Researcher: The nanobody covers a patch of helices and connecting loops on a DUF3775 domain-containing protein from Rhodobacterales.

The target sequence is MLAISSDKIAEVIILARELDRAENELDGFVNQLTGEEQIALVAVFWIGRGSFDASELAEAQQTAAREATTPTASYLKGSPHLADHLESGMEALGLNPTDAEEDLL

The starting nanobody is QVQLVESGGGLVQAGGSLRLSCAASGFTLIGRVAHWYRQAPGKEREWVAAILVSRGSTHYADSVKGRFTISRDNAKNTVYLQMNSLKPEDTAVYYCNVVPPVGYSQEGYYWGQGTQVTVSS

A model of the two together, with the target as the first chain:
Amino acid sequence: MLAISSDKIAEVIILARELDRAENELDGFVNQLTGEEQIALVAVFWIGRGSFDASELAEAQQTAAREATTPTASYLKGSPHLADHLESGMEALGLNPTDAEEDLL
Amino acid sequence: QVQLVESGGGLVQAGGSLRLSCAASGFTLIGRVAHWYRQAPGKEREWVAAILVSRGSTHYADSVKGRFTISRDNAKNTVYLQMNSLKPEDTAVYYCNVVPPVGYSQEGYYWGQGTQVTVSS
């Protein structure tokens, strides 16, 4: 079970596509997530980036929990193509990023 | 010392094929994820395909599924993009990219200089 909802991942995607205008909002949103939600968010990103297969979600989350050496918001903001990889990760996990994003607009 | 060098770009008619190469030096691709990206003039850089080099697992953008194939040759420390059924909208500079090992660090992102692909109608 993924600890973070599709709506929350979609919020990060929307903020990340406007990062030059929304950096503080992205920081605040990610920092208010629970530790488990932050771990799940990073796992979705890694799956979308190709570092883990979708069937390896549990391993990706365990790795994120173990390897968290900087704040999650700082890590994600510095990661190229964050929004695209989050969308791809959601799709790989059977979630619909387009529907979740449209619900927030 | 660390280098990614793309090659194989060129001019091709619509419906044609090209094979791009990305040769790595100064580090091994094994254990890394390699990507192809592309950027058309006036557009943002767009992800195309990914390969987990050690296992050969592949992923593709919807716009290229069924037409493009990413592969690797570990002995040559090289990743390839076979592009078939090319369309004018595939015209772009194609970049090879390698991502860091898993972990909370952005160090270890490497980019090539790009190779131009032009598809004429």
């Amino acid at each position: 079970m993924l600890a973070i909802s599709s709506d929350k991942i979609a919020e990060v995607i929307i903020l990340a596509r406007e990062l030059d205008r929304a950096e503080n909002e992205l920081d605040g949103f990610v920092n208010q997530l629970t530790g488990e939600e932050q771990i799940a968010l990073v796992a979705v990103f890694w799956i979308g980036r190709g570092s883990f297969d979708a069937s390896e979600l549990a391993e990706a989350q365990q790795t994120a929990a173990r390897e968290a050496t900087t704040p999650t918001a700082s890590y994600l903001k510095g990661s190229p193509h964050l929004a695209d990889h989050l969308e791809s990760g959601m799709e790989a996990l059977g979630l619909n990023p387009t529907d979740a994003e449209e619900d927030l607009l | 010392q660390v280098q990614l060098v793309e090659s194989g770009g060129g001019l091709v008619q619509a419906g044609g094929s090209l094979r791009l190469s990305c040769a790595a030096s100064g580090f091994t691709l094994i254990g890394r994820v390699a990507h192809w990206y592309r950027q058309a003039p006036g557009k943002e850089r767009e992800w195309v395909a990914a390969i987990l080099v050690s296992r050969g697992s592949t992923h593709y953008a919807d716009s290229v599924k069924g037409r493009f194939t990413i592969s690797r040759d570990n002995a040559k420390n090289t990743v390839y993009l076979q592009m078939n059924s090319l369309k004018p909208e595939d015209t772009a500079v194609y970049y090879c990219n390698v991502v860091p090992p898993v972990g909370y660090s952005q160090e270890g992102y490497y980019w090539g200089q790009g190779t131009q692909v032009t598809v004429s109608s």

How do they meet?

Modeller: The binder's CDR3 lies across the target's Trp46, Arg49 and Tyr75, CDR1 and CDR2 meet the stretch from Arg49 to Glu56, and the framework rests against His81 and His85. Numbering runs sequentially along each chain. All structures and binding effects here are computed, not measured. Each variant is compared with the parent sequence, meaning the best design up to that point.

Researcher: What happens with Ser105→Trp and Gln106→Ser in CDR3?

Modeller: Ser105 only grazes the target's Tyr75, while Gln106 hydrogen-bonds to the Tyr75 backbone and rests on Tyr75 and Gly78. The variant comes out far behind in the prediction, with no reliable pose. Serine may be too short to replace glutamine, but the pair doesn't separate the two effects.

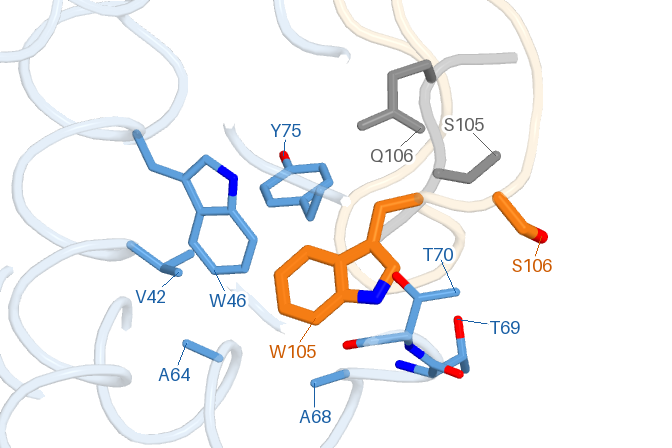
Ser105→Trp and Gln106→Ser with target residues including Trp46, Thr70 and Tyr75; old side chains are gray, new ones orange and target residues blue. The close-ups each come from a single predicted structure, whose polar contacts are dashed; the description keeps to bonds found in a majority of the models.

Researcher: And Ser105→Trp alone?

Modeller: This changes only the residue grazing Tyr75. It is predicted to be strongly deleterious, and the binder's placement is uncertain. Tryptophan is therefore enough to cause a large loss, perhaps by disturbing the loop's shape.

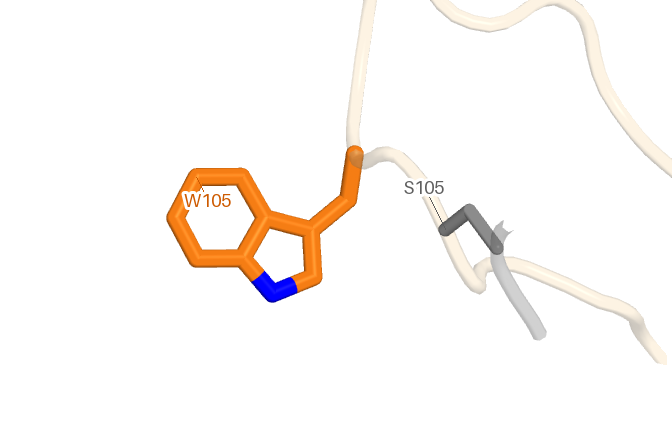
Ser105→Trp overlaid on the parent's pose, with no target residue close enough to draw.

Researcher: What about Val33→His with His35→Asp in CDR1?

Modeller: Val33 sits against the target's Gly50 and Ser51, and His35 lies on Arg49, hydrogen-bonding to its backbone. The variant is predicted to bind more weakly and has no dependable pose. Aspartate might seem a natural partner for arginine, but the original bond is to the main chain, which a charge match needn't replace. Either mutation could be responsible.

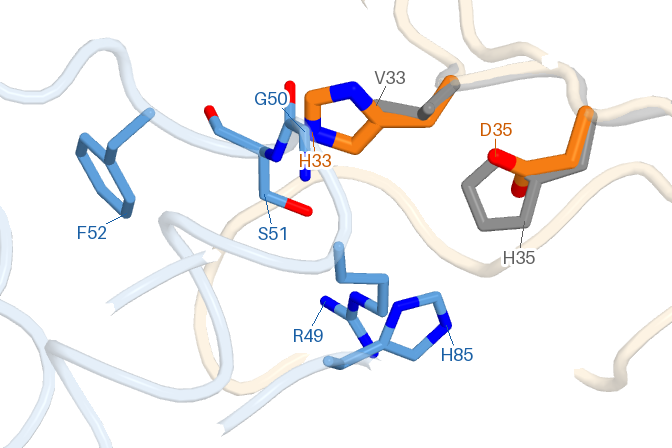
Val33→His and His35→Asp overlaid on the parent's pose, with target Arg49, Gly50, Ser51 and His85.

Researcher: How do His59→Ser and Val99→Asp fare?

Modeller: The binder's His59, in CDR2, just brushes the target's Gly50, and Val99, in CDR3, packs against Arg49. The prediction puts this pair far behind, without a settled pose. Burying a carboxylate in place of valine may cost more than a nearby arginine repays, though the serine could also contribute.

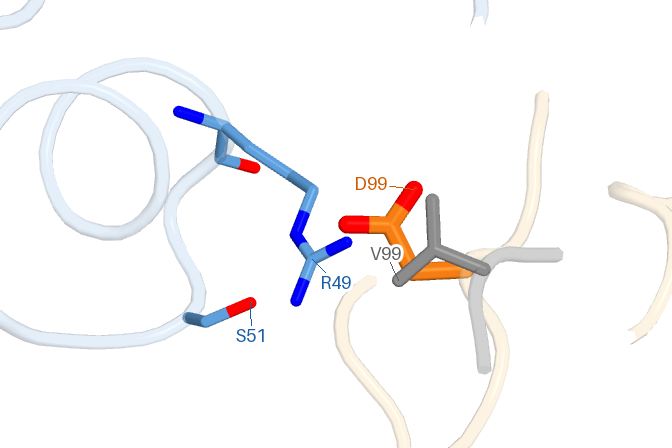
Val99→Asp with target Arg49 and Ser51.

Researcher: What does Gly103→Leu do?

Modeller: Gly103, in CDR3, makes a backbone hydrogen bond to the target's Tyr75. Leucine is predicted to be deleterious, and no clear placement emerges. Glycine permits close approach and backbone angles that other residues resist, and the loop may need both.

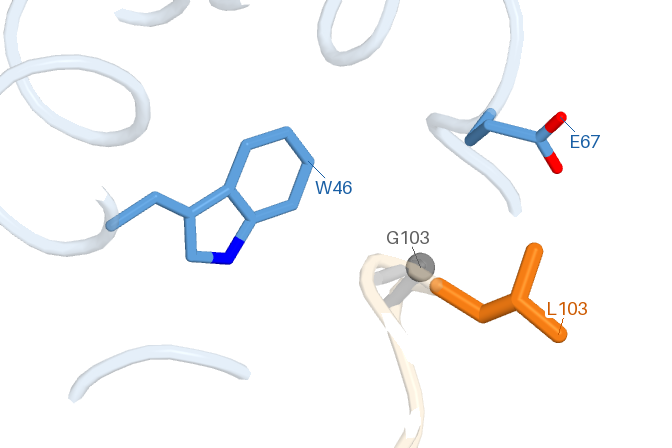
Gly103→Leu with target Trp46 and Glu67.

Researcher: And Arg55→Tyr with Ser105→Thr?

Modeller: Arg55, in CDR2, forms a salt bridge with the target's Glu56, and Ser105 has its faint contact with Tyr75. This variant comes out behind, with no trustworthy pose predicted. Tyrosine cannot supply the charge for that bridge, although threonine may share the blame.

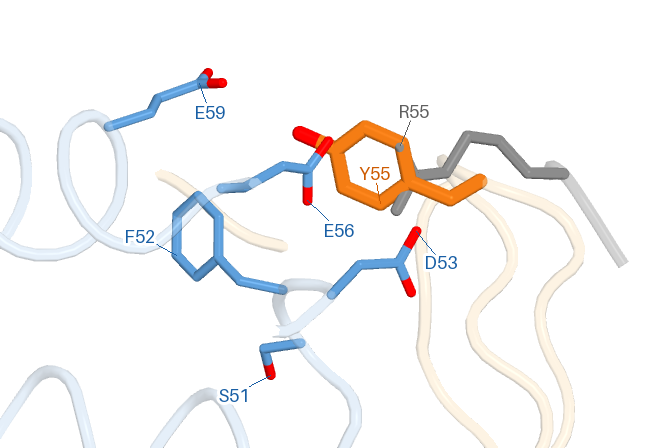
Arg55→Tyr overlaid on the parent's pose, with target residues including Asp53, Glu56 and Glu59.

Researcher: What is the effect of Tyr109→Pro?

Modeller: Tyr109, in CDR3, hydrogen-bonds to the target's Arg49 and leans on Pro80. Binding is predicted to be much weaker, and the pose is unresolved. Proline has neither the aromatic ring nor the hydroxyl, so it probably gives up both contacts while also constraining the backbone.

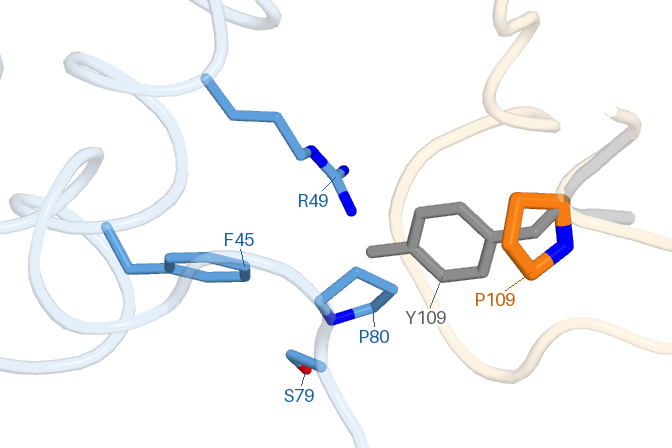
Tyr109→Pro overlaid on the parent's pose, with target Phe45, Arg49, Ser79 and Pro80.

Researcher: What about Ser105→Gly?

Modeller: This removes the side chain from the residue that skims Tyr75. It is predicted to be deleterious, again without a reliable pose. The contacts don't explain why both smaller and larger residues lose here; serine may help hold the loop's shape.

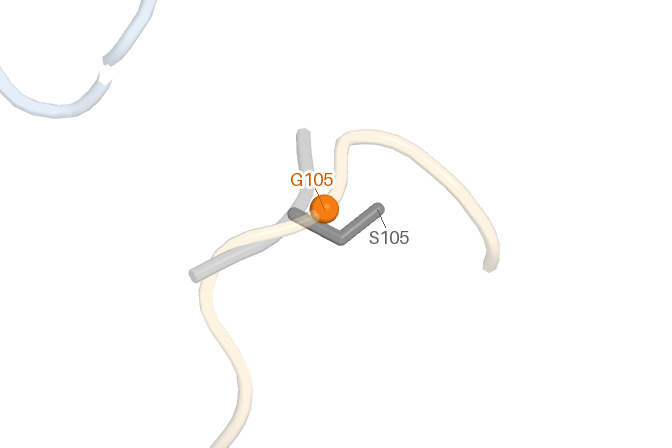
Ser105→Gly, with no target residue close enough to draw.

Researcher: How about Arg32→Tyr with Tyr104→Phe?

Modeller: Arg32, in CDR1, has no lasting target contact. Tyr104, in CDR3, nestles among the target's Val42, Trp46, Ala64, Glu67, Ala68, Thr72 and Tyr75. The pair comes out ahead in the prediction and becomes the parent sequence.

Phe104 keeps those neighbours and adds a backbone hydrogen bond to Thr70, while Tyr32 makes no steady contact. The binder's Pro100 gains a backbone hydrogen bond to the target's Arg49, and Pro101 gains them to Arg49 and Ser51, though Gln106 stops packing on Tyr75. The largely nonpolar pocket may prefer a ring without a hydroxyl, but an indirect effect of Tyr32 is also possible.

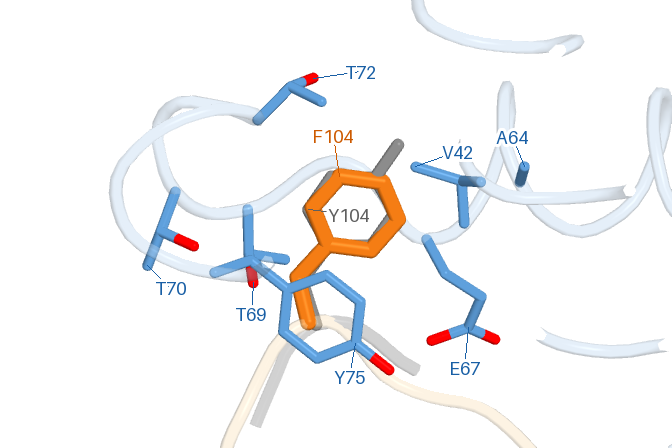
Tyr104→Phe with target residues including Val42, Ala64, Thr70 and Tyr75.

Researcher: On that parent, what do Arg55→Gln and Tyr109→Asn do?

Modeller: Arg55 now pairs with both Asp53 and Glu56 of the target, and Tyr109 still meets Arg49 and Pro80. The combination is predicted to be strongly deleterious and yields no convincing pose. Amides can hydrogen-bond, but they offer neither the charge nor the ring, and either loss could matter.

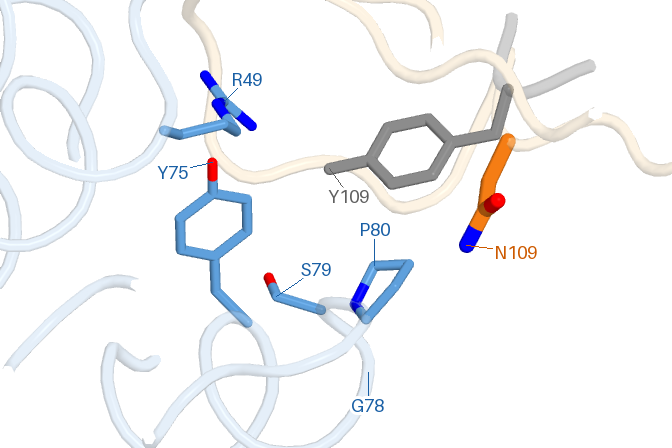
Tyr109→Asn with target residues including Arg49, Tyr75 and Pro80.

Researcher: And Val99→Pro with Gly103→Trp?

Modeller: Val99 rests on the target's Arg49, and the Gly103 backbone bonds to Tyr75. This variant falls far behind in the prediction, its placement uncertain. Tryptophan fits the idea that position 103 has little room, but proline could independently distort CDR3.

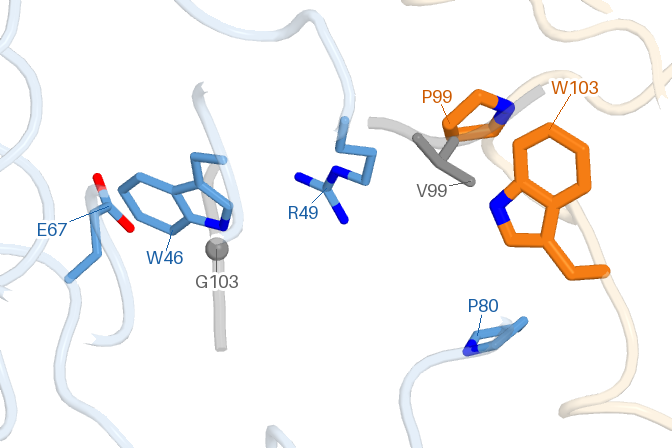
Val99→Pro and Gly103→Trp overlaid on the parent's pose, with target Trp46, Arg49, Glu67 and Pro80.

Researcher: What happens with Tyr109→Leu?

Modeller: The tyrosine's partners remain the target's Arg49 and Pro80. With leucine the nanobody is predicted to bind far more weakly, and no firm pose appears. Hydrophobic bulk alone seems insufficient, perhaps because leucine is not flat and its side chain cannot hydrogen-bond.

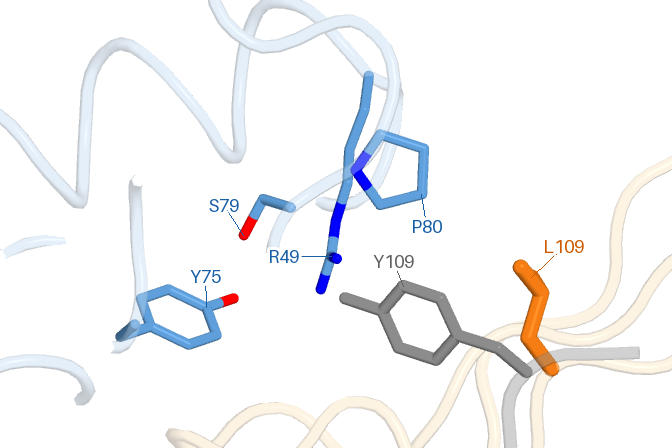
Tyr109→Leu with target Arg49, Tyr75, Ser79 and Pro80.

Researcher: How does Val102→Thr fare?

Modeller: Val102, in CDR3, packs against the target's Trp46, Phe52 and Thr63. Threonine is predicted to be beneficial and is carried forward. It keeps that packing and adds a hydrogen bond to Glu67, to which the binder's Gly103 backbone now bonds as well. Threonine has nearly valine's shape, so it probably fills the same space while offering a hydroxyl to the neighbouring acid.

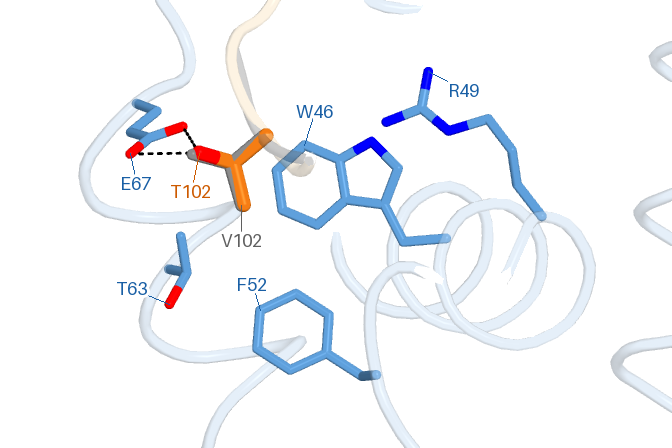
Val102→Thr with target residues including Trp46, Phe52, Thr63 and Glu67.

Researcher: What about Gln106→Leu?

Modeller: In this parent, Gln106 hydrogen-bonds to the target's Ser79 and the Tyr75 backbone, and touches Gly78. The mutation comes out behind in the prediction. Leucine packs on Tyr75 and Gly78, and the binder's Phe104 picks up packing with Thr70, but the hydrogen bonds from position 106 disappear. The added packing apparently doesn't make up for them.

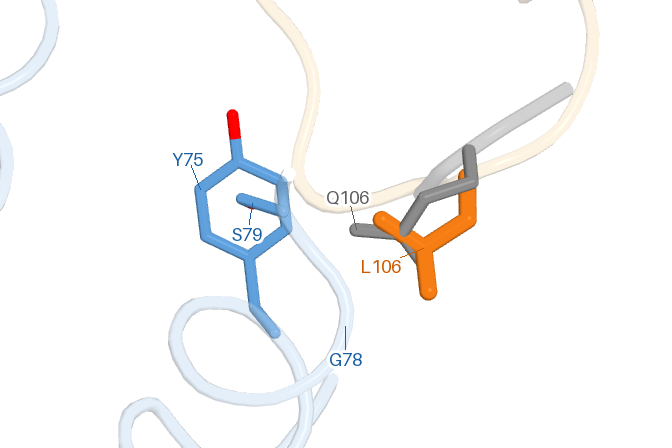
Gln106→Leu with target Tyr75, Gly78 and Ser79.

Researcher: And Tyr109→Asp?

Modeller: This puts an acid in place of the ring that spans the target's Arg49 and Pro80. Weaker binding is predicted. Asp109 makes no steady target contact, so no salt bridge with Arg49 holds. Together with proline, leucine and the paired asparagine, it suggests that this site needs tyrosine's reach, ring and polar tip.

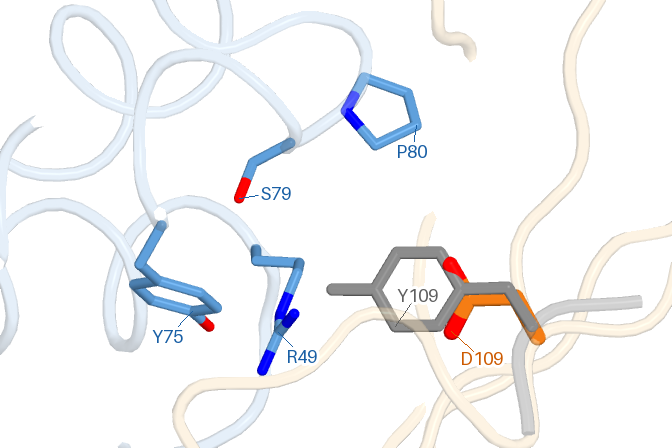
Tyr109→Asp with target Arg49, Tyr75, Ser79 and Pro80.

Researcher: What does Pro101→Arg do?

Modeller: Pro101, in CDR3, makes backbone hydrogen bonds to the target's Arg49 and Ser51. The variant is predicted to bind more tightly and becomes the parent sequence. Arginine keeps those bonds, adds one to the Ser51 backbone, and packs on Ser51 and Phe52. The gain plausibly comes from a long side chain reaching more of this loop. Acidic target residues lie nearby, but no salt bridge to them appears in this variant.

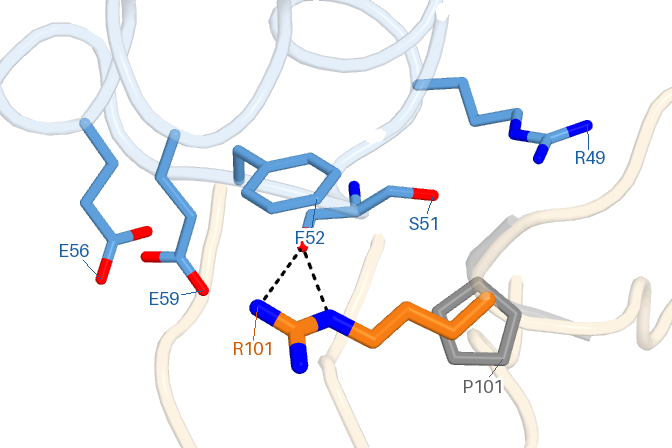
Pro101→Arg with target Arg49, Ser51, Phe52, Glu56 and Glu59.

Researcher: How about Thr102→Ile?

Modeller: Thr102 packs on the target's Trp46, Phe52 and Thr63 and hydrogen-bonds to Glu67. Isoleucine is predicted to be deleterious. It keeps the packing and touches Glu67, but the hydrogen bonds to that residue from both position 102 and Gly103 are lost. Since valine also trails threonine, the hydroxyl is the likely advantage.

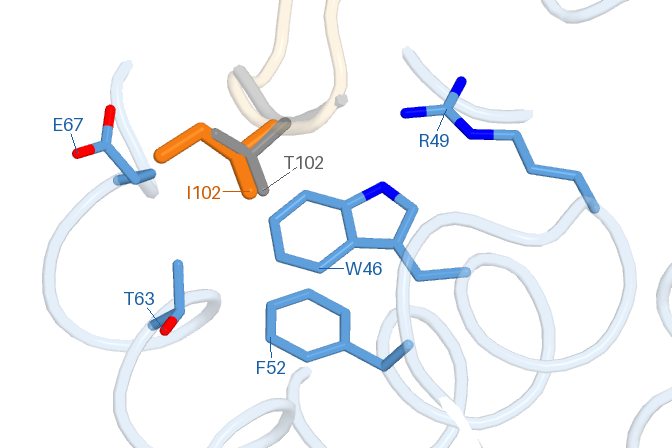
Thr102→Ile with target residues including Trp46, Phe52, Thr63 and Glu67.

Researcher: And Val33→Thr with His35→Gln?

Modeller: Val33 still lies against the target's Gly50 and Ser51, and His35 against Arg49, bonded to its backbone. The prediction places this variant far behind. Thr33 touches Gly50 and hydrogen-bonds to Ser51, while Gln35 bonds to the target's His85 instead of Arg49. The binder's Ser57 gains a hydrogen bond to Asp53 and Arg101 a salt bridge to Glu56, but Pro100 loses its backbone bond to Arg49. A looser hold on Arg49 may outweigh the new polar contacts, though neither mutation is isolated.

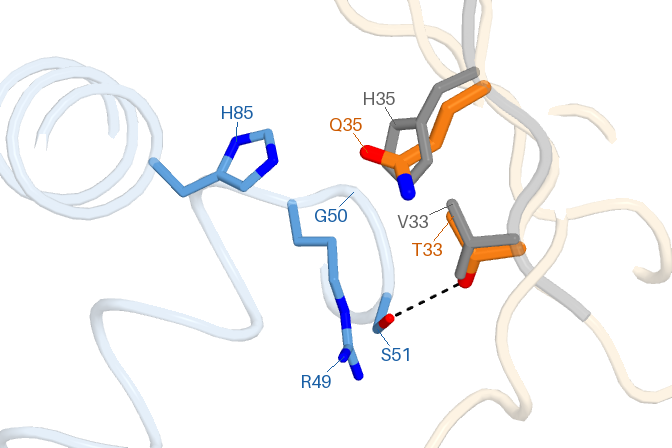
Val33→Thr and His35→Gln with target Arg49, Gly50, Ser51 and His85.

Researcher: Which design is best overall?

Modeller: The one carrying Arg32→Tyr, Pro101→Arg, Val102→Thr and Tyr104→Phe. It comes out far ahead of the start in the prediction, with a moderately confident interface.

Its sequence is QVQLVESGGGLVQAGGSLRLSCAASGFTLIGYVAHWYRQAPGKEREWVAAILVSRGSTHYADSVKGRFTISRDNAKNTVYLQMNSLKPEDTAVYYCNVVPRTGFSQEGYYWGQGTQVTVSS

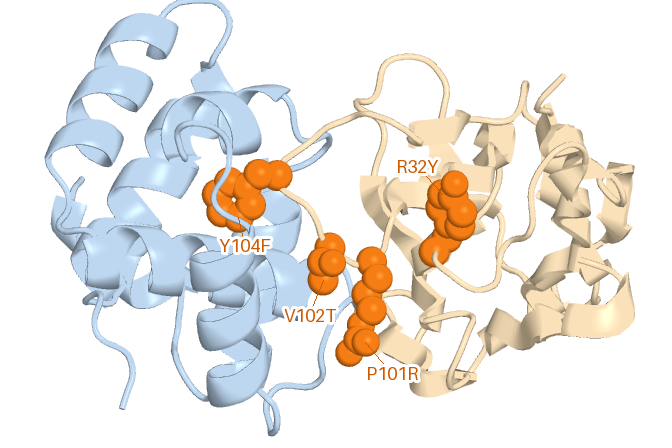
The final complex, with the target pale blue, the binder pale orange and the side chains that differ from the start as orange spheres.

Researcher: So what does this target want from a binder?

Modeller: The predictions favor a firm hold on the target's Arg49, through the binder's His35, Val99 and Tyr109 and the backbone at 100 and 101. In CDR3 they favor a long arginine at 101 along the target's Ser51 and Phe52, a small hydroxyl-bearing residue at 102 for Glu67, and glycine at 103. Position 104 suits an aromatic ring in the pocket by Val42 and Trp46, with phenylalanine favored only as tested alongside Tyr32. Serine at 105 and a hydrogen-bonding glutamine at 106 complete that stretch.

Outside CDR3, the binder's Val33 and positively charged Arg55 look worth keeping, though both were changed only in pairs. Its framework residues Tyr37, Arg45, Trp47 and Trp111 cover the target's Pro80, His81 and His85 and remain untested, as does its Asp62, which sits near the like-charged Glu91.

The predictions argue against bulk at 103 or 105, glycine at 105, purely hydrophobic side chains at 102 or 106, replacing Tyr109, and adding acids simply because Arg49 is close.